# Edits to a minibinder against a STAS domain-containing protein

The starting design was a 70-residue minibinder that laid its first and third helices against a largely helical surface of a STAS domain-containing protein from Betaproteobacteria. All structures and binding outcomes described here were computed predictions, and none was measured experimentally.

Target sequence: MYMHSELIMQEELENDMENSIATCKHTQVALDTLTIADCAGLVEVIRQSLNQGISVVLDLSNCQEVDTAGMQMLVTIQNDPAVNLRVHWTKPSEVVAMKAARLGVQSWINAGFLEN

Starting design: SVHQEIAEFQAALIAHLSKKYSSPRVDAHYREFMKELNKAIREGKSGKEKAKLAFRFWSQLFRIILDESN

Co-folded model of the target and the binder:
Amino acid sequence: MYMHSELIMQEELENDMENSIATCKHTQVALDTLTIADCAGLVEVIRQSLNQGISVVLDLSNCQEVDTAGMQMLVTIQNDPAVNLRVHWTKPSEVVAMKAARLGVQSWINAGFLEN
Amino acid sequence: SVHQEIAEFQAALIAHLSKKYSSPRVDAHYREFMKELNKAIREGKSGKEKAKLAFRFWSQLFRIILDESN
């Protein structure tokens, strides 16, 4: 089970404000498109996340264009334990959700939609 | 089919990033991928089998790129 019950992290919720630096250090990256043309940029985002030890949240809520290569990047992220520890995404736009359904990868995409 | 589409897009992704992140290791890996893909095509492998092959090579390429820091 990759989900951890980090009791200490939530019992100390005195950090419920934006001062939740111990549990909420992350960079948010908005993606208006998620196609093969975006994949090199995503690789760079992932690489820097791993090198700096910071979390990344991909904002997919307003993504208006997606192709199969873009979807496969999300699957790749979820299939890599080192990456999926640090890289997650927001609730996908309808465009992304419908593509995930067509490709049969909804469970993979839903798994990346985690708070924290 | 969906599997054939997945195989084609993964092959395109491998080609795209292999060009972008060209190195001796990436180039050798890409040559091996093309050799195995062409063999699978000649042998009449299904779209699902080709998708599995492409995903394996893509996962390997992804790790090579991450390891090389460029």
């Amino acid at each position: 089970m990759y989900m951890h019950s980090e009791l200490i992290m939530q019992e100390e919720l005195e950090n419920d404000m934006e001062n939740s630096i111990a549990t909420c250090k992350h960079t948010q990256v908005a993606l208006d498109t998620l196609t093969i043309a975006d994949c090199a940029g995503l690789v760079e985002v992932i690489r820097q996340s791993l090198n700096q030890g910071i979390s990344v949240v991909l904002d997919l809520s307003n993504c208006q264009e997606v192709d199969t290569a873009g979807m496969q990047m999300l699957v790749t992220i979820q299939n890599d334990p080192a990456v999926n520890l640090r890289v997650h995404w927001t609730k996908p736009s309808e465009v992304v959700a419908m593509k995930a359904a067509r490709l049969g990868v909804q469970s993979w995409i839903n798994a990346g939609f985690l708070e924290n | 089919s969906v599997h054939q589409e997945i195989a084609e897009f993964q092959a395109a992704l491998i080609a795209h990033l292999s060009k972008k992140y060209s190195s001796p290791r990436v180039d050798a890996h890409y040559r091996e991928f093309m050799k195995e893909l062409n063999k699978a095509i000649r042998e009449g492998k299904s779209g699902k089998e080709k998708a599995k092959l492409a995903f394996r090579f893509w996962s390997q390429l992804f790790r090579i790129i991450l390891d090389e820091s460029n």

On binder helix 1, Glu5 hydrogen-bonded to target Thr68 and formed salt bridges with Lys99 and Arg102. Binder Phe9, Gln10, Leu13, Leu17, Lys20 and Tyr21 continued the interface toward target Val43 and Glu44. On helix 3, binder Trp58 and Phe62 lay against target Thr76, Arg63 paired with target Asp80, and Leu66 and Ser69 reached target Leu50 and Arg47, respectively. Each step was made on, and compared with, the best design so far, called the parent sequence.

## Step 1: I65V

I65V came out behind in the prediction and was dropped. Both isoleucine and the shorter valine at this helix 3 position only grazed target Val43 and Arg47. Binder Tyr21 lost its packing on target Glu44, but other contacts formed, so the structure offered no clear explanation.

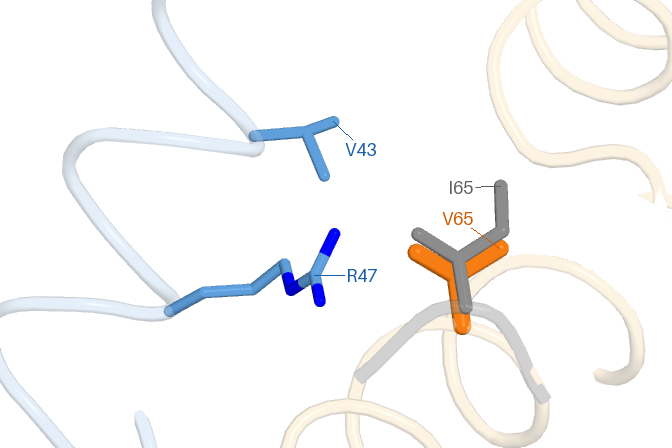
I65V beside target Val43 and Arg47, with the old side chain in gray, the new one in orange and target residues in blue. Throughout, dashed lines are the polar contacts of just the one model drawn; the text follows the consensus of the predictions, so the two can differ.

## Step 2: V2Q and F62L

Together, V2Q and F62L were predicted to weaken binding greatly and were discarded. Binder Val2 had been marginal to target Arg102 and Leu103, whereas Phe62 had rested on target Ile46, Thr76 and Val83. The variant could not be placed reliably. Removing an aromatic ring from that mostly nonpolar patch seemed the likelier cause, although neither edit was tested alone.

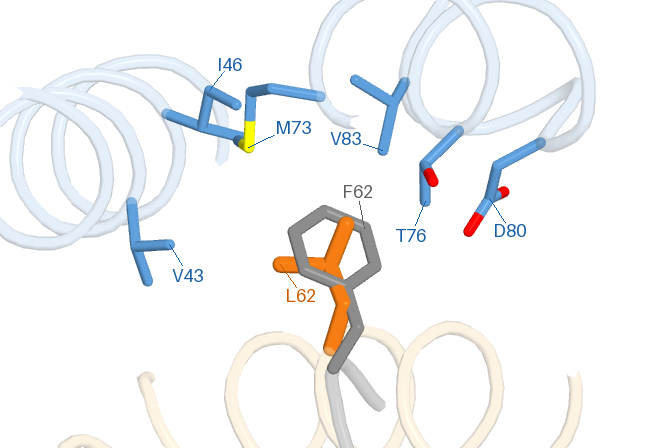
F62L among target Val43, Ile46, Met73, Thr76 and Val83.

## Step 3: F9A

Predicted affinity rose with F9A, which entered the parent sequence. On helix 1, phenylalanine had contacted target Asp67, Thr68 and Ala69. Alanine kept the latter two contacts, and binder Leu13 gained packing on target Met73. A methyl group may have let the helix settle where the bulky ring had crowded it.

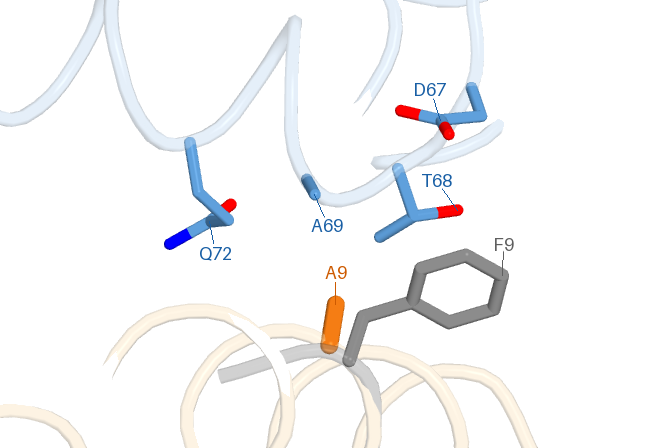
F9A with target Asp67, Thr68, Ala69 and Gln72.

## Step 4: E5S

E5S reduced predicted binding and was not kept. The glutamate had hydrogen-bonded to target Thr68 and paired with the positive charges of Lys99 and Arg102. Serine, short and neutral, retained only a glancing contact with the threonine. The loss of this polar network probably explained the decline.

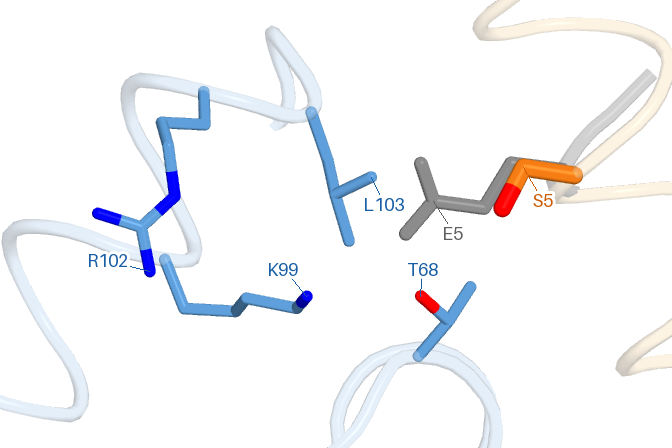
E5S with target Thr68, Lys99, Arg102 and Leu103.

## Step 5: F62S and S69E

The variant carrying F62S and S69E ranked far worse and was set aside. In the parent sequence, Phe62 covered target Ile46, Thr76 and Val83, while Ser69 hydrogen-bonded to target Arg47. No dependable model of the new complex emerged. A small polar serine would be a poor substitute for the ring, consistent with step 2, but a contribution from S69E could not be excluded.

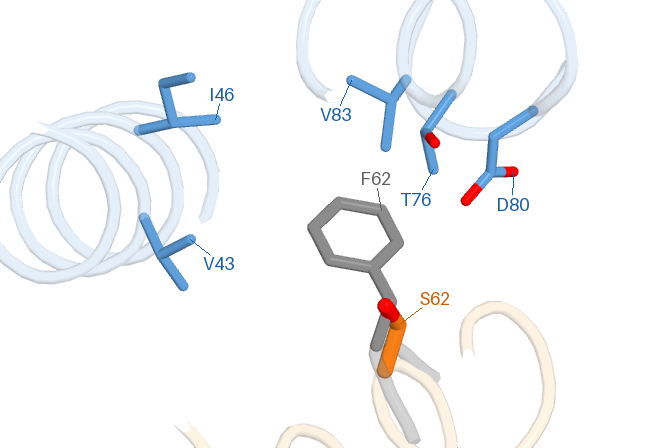
F62S with target Val43, Ile46, Thr76, Asp80 and Val83.

## Step 6: H16L

Predicted binding was essentially unchanged by H16L, so the parent sequence stood. The helix 1 histidine had leaned on target Ile36, which leucine scarcely reached despite its greater hydrophobicity. Gains elsewhere, including a hydrogen bond from binder Ser69 to target Asn51, may have offset the lost packing.

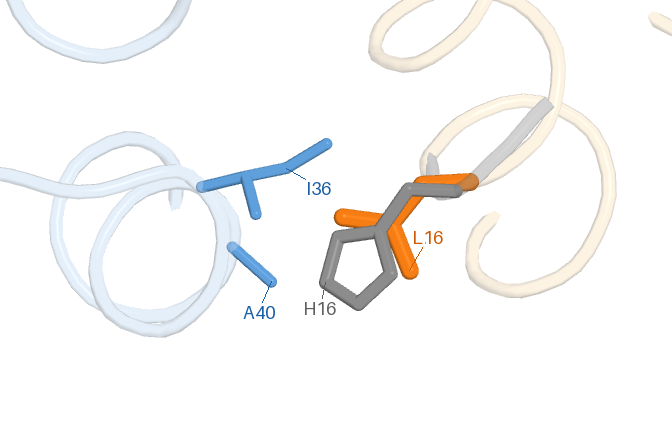
H16L near target Ile36 and Ala40.

## Step 7: L66V

L66V ranked about level with the parent sequence and was not adopted. Shortening this helix 3 side chain removed most of its contact with target Arg47 and Leu50, and binder Gln10 stopped packing on target Gln72. The leucine's contacts apparently contributed little.

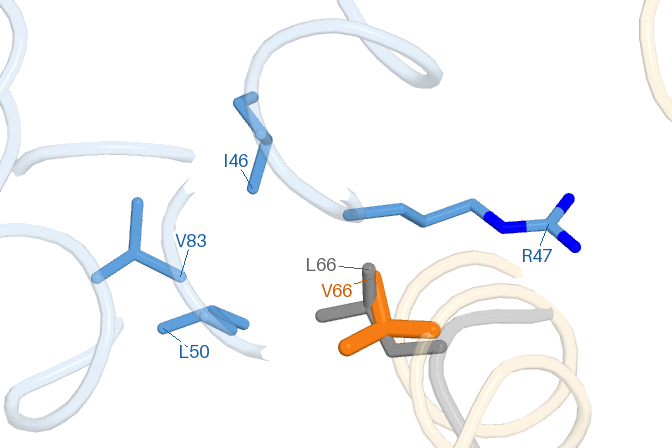
L66V with target Ile46, Arg47, Leu50 and Val83.

## Step 8: S69K

With S69K, predicted affinity held steady, and serine was retained. Near the end of helix 3, it had both packed against and hydrogen-bonded to target Arg47, whereas lysine only brushed that residue. The hydrogen bond therefore appeared dispensable, and the added positive charge had no evident cost.

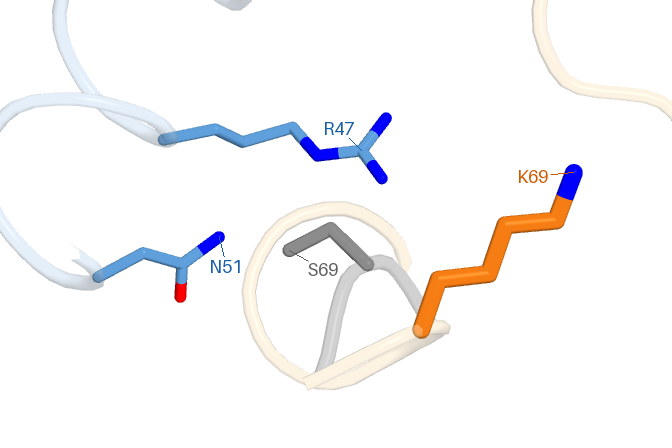
S69K near target Arg47 and Asn51.

## Step 9: I6S and F55N

Combining I6S with F55N left predicted binding about the same, and neither was carried forward. Binder position 6 remained loosely associated with target Thr68 and Gln72. On helix 3, Phe55 had lain against target Val75 and Asn79, while asparagine merely skimmed target Gln72. New packing by binder Leu13 on target Ile36 and Gln72 may have compensated.

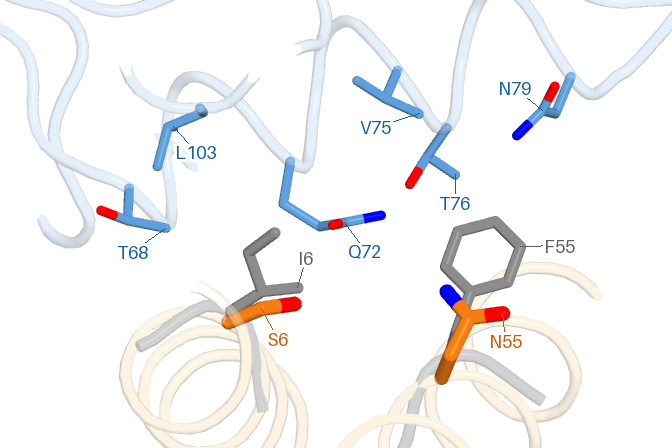
F55N and I6S with target Thr68, Gln72, Val75, Asn79 and Leu103.

## Step 10: R63V and L66W

Predicted affinity fell sharply with R63V and L66W, and both were rejected. Binder Arg63 had formed a salt bridge with target Asp80, and Leu66 had contacted target Arg47 and Leu50. The variant's position on the target was uncertain. Valine could not supply the charge, and tryptophan may have been too large for a site that had accepted leucine and valine, but the two effects were not separated.

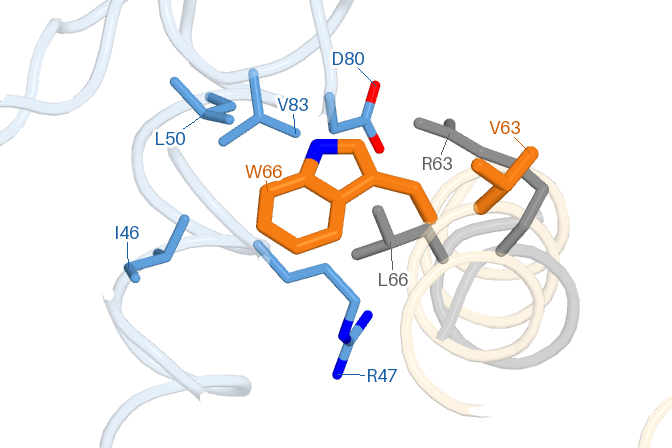
L66W and R63V with target Ile46, Arg47, Leu50, Asp80 and Val83.

## Step 11: L13I and N70S

L13I with N70S came out ahead in the prediction and became the parent sequence. Isoleucine met the same target residues as leucine, namely Cys39, Ala69 and Met73. The binder's terminal residue 70 exchanged a faint contact with target Asn51 for one with Arg47. Meanwhile, binder Ile6 gained packing on target Gln72, as did binder Leu17 on target Cys39. Helix 1 may have been better seated, although neither edit could be credited alone.

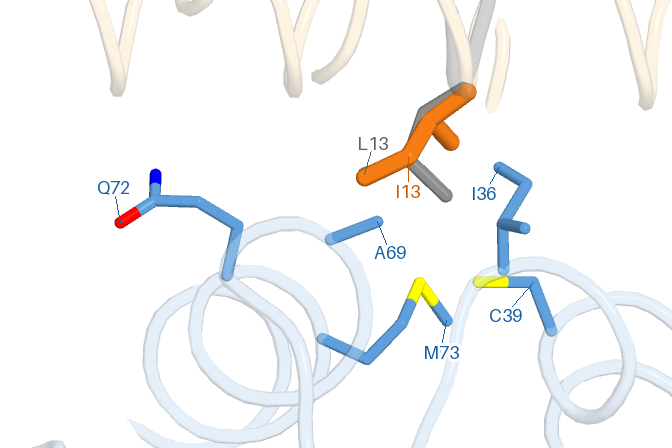
L13I among target Ile36, Cys39, Ala69, Gln72 and Met73.

## Step 12: F55L and S59E

The pair F55L and S59E ranked worse and was dropped. Leucine gave up the ring's contacts with target Val75 and Asn79, and binder Ile6 lost its packing on target Gln72. Glutamate, like the serine before it, hardly engaged target Asn79. Since removing the ring had been tolerated in step 9, the new negative charge was a plausible cause, though the parent sequence and the substitutions differed.

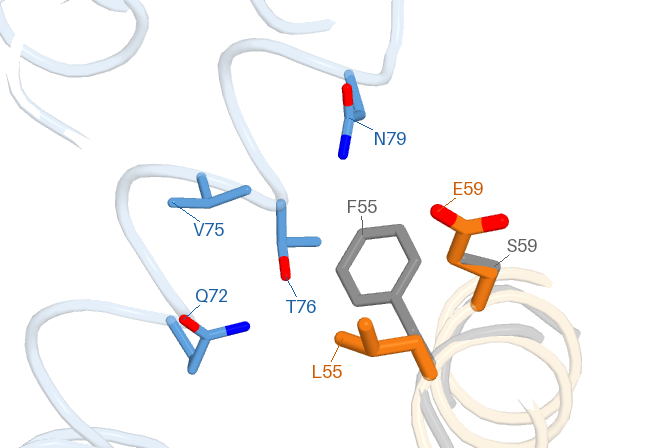
F55L and S59E with target Gln72, Val75, Thr76 and Asn79.

## Step 13: E5D and I6R

Predicted binding was greatly reduced by E5D and I6R, and neither was kept. Aspartate preserved the hydrogen bond to target Thr68 but lost the salt bridges to Lys99 and Arg102. The new arginine hydrogen-bonded to target Gln72, while binder His16 and Leu17 lost packing on target Ile36 and Cys39, respectively. Alongside step 4, this suggested that position 5 needed glutamate's reach as well as its charge, although the arginine may have added to the penalty.

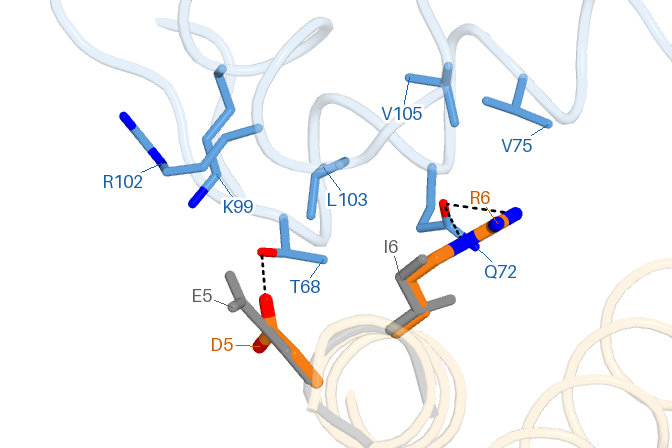
E5D and I6R with target Thr68, Gln72, Lys99 and Arg102.

## Step 14: Y21F

Y21F was predicted to weaken binding, so tyrosine stayed. This helix 1 residue had contacted target Val43 and Glu44 and hydrogen-bonded to the latter. Phenylalanine, lacking the hydroxyl, lay against target Ala40, Val43 and Arg47 without that bond. Binder Gln10 also lost a hydrogen bond to target Gln72, and Ile13 its packing on target Met73. The added nonpolar contacts apparently did not repay these losses.

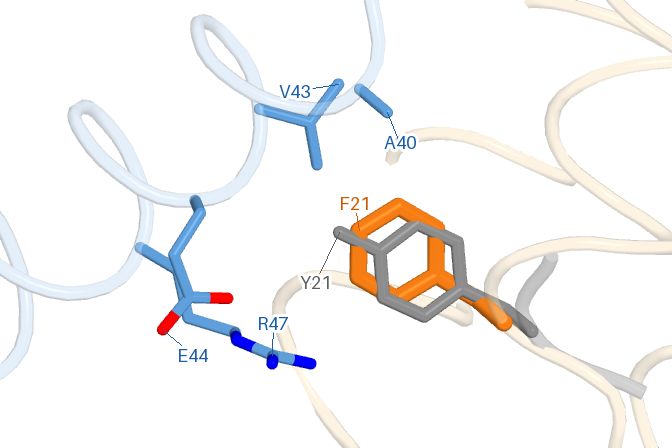
Y21F with target Ala40, Val43, Glu44 and Arg47.

## Step 15: W58L

W58L improved predicted binding and joined the parent sequence. The helix 3 tryptophan had contacted target Met73 and Thr76, hydrogen-bonding to the threonine, whereas leucine kept only the packing on Thr76. Although helix 1 shed some contacts, binder Leu17 and Phe62 now reached target Val43, and binder Ser59 hydrogen-bonded to target Asn79. The smaller side chain may have allowed its neighbors to fit more closely.

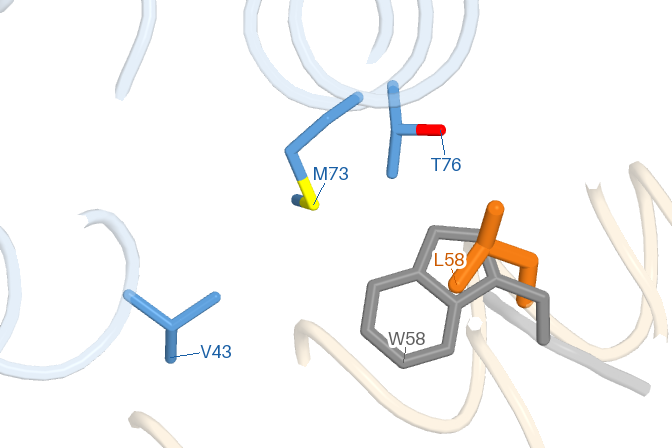
W58L beside target Val43, Met73 and Thr76.

## Step 16: Q10L and I13L

Q10L and I13L together made no appreciable difference to predicted affinity and were not adopted. Binder Leu10 still lay against target Gln72 but lacked glutamine's hydrogen bond. Leu13 added target Met73 to its position's contacts, while binder His16 hydrogen-bonded to the backbone of target Ile36 and binder Ile6 reached target Leu103. Gains and losses may have balanced.

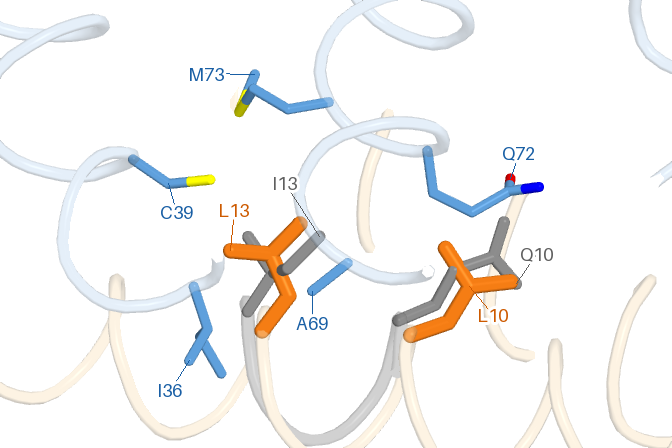
I13L and Q10L with target Ile36, Cys39, Ala69, Gln72 and Met73.

## Step 17: H16L and Y21F

H16L combined with Y21F ranked about the same, leaving the parent sequence in place. Binder Leu16 packed against target Ile36, which histidine only grazed in this parent sequence. Phe21 lost tyrosine's hydrogen bonding to target Glu44 but rested on target Val43, Glu44 and Arg47. Either the leucine's packing or the intervening W58L edit could have masked the penalty seen in step 14.

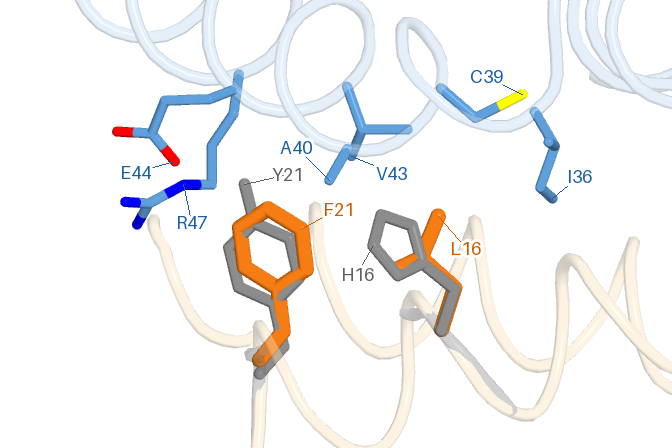
Y21F and H16L with target Ile36, Val43, Glu44 and Arg47.

## The final design and the target's preferences

The best design came from step 15 and carried F9A, L13I, W58L and N70S. It ranked far better than the starting design, and its interface was predicted with confidence.

Final design: SVHQEIAEAQAAIIAHLSKKYSSPRVDAHYREFMKELNKAIREGKSGKEKAKLAFRFLSQLFRIILDESS

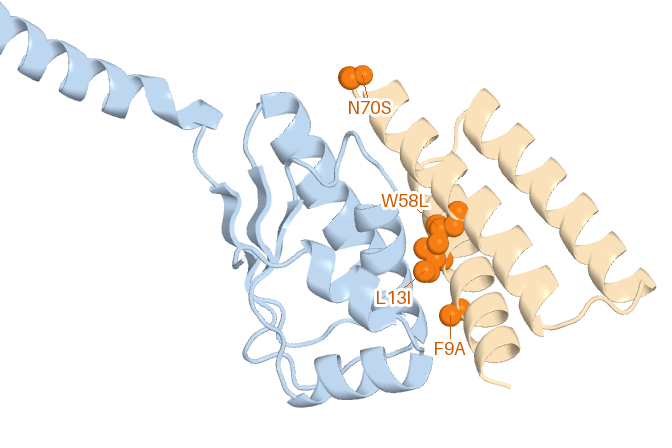
The final complex, with the target in pale blue, the binder in pale orange and side chains that differ from the start as orange spheres.

On binder helix 1, the predictions favored glutamate at position 5, long enough to reach target Lys99 and Arg102, and a small alanine at position 9 against target Thr68 and Ala69. Position 13 suited a branched aliphatic residue over target Cys39 and Ala69, with no isolated evidence for isoleucine over leucine. Tyrosine, bonded to target Glu44, was the safer choice at position 21, although phenylalanine was tolerated in one combination.

On helix 3, the predictions favored leucine over tryptophan at position 58. Paired edits also pointed to an aromatic Phe62 in the patch around target Thr76 and Val83, and to a positive Arg63 opposite target Asp80. Binder positions 16, 66 and 69 each tolerated a substitution. Overall, the predictions argued against large rings at positions 9 and 58 and a shorter side chain at position 5. Less certainly, they disfavored shrinking Phe62, placing an acid at position 59, or combining the loss of Arg63 with extra bulk at position 66.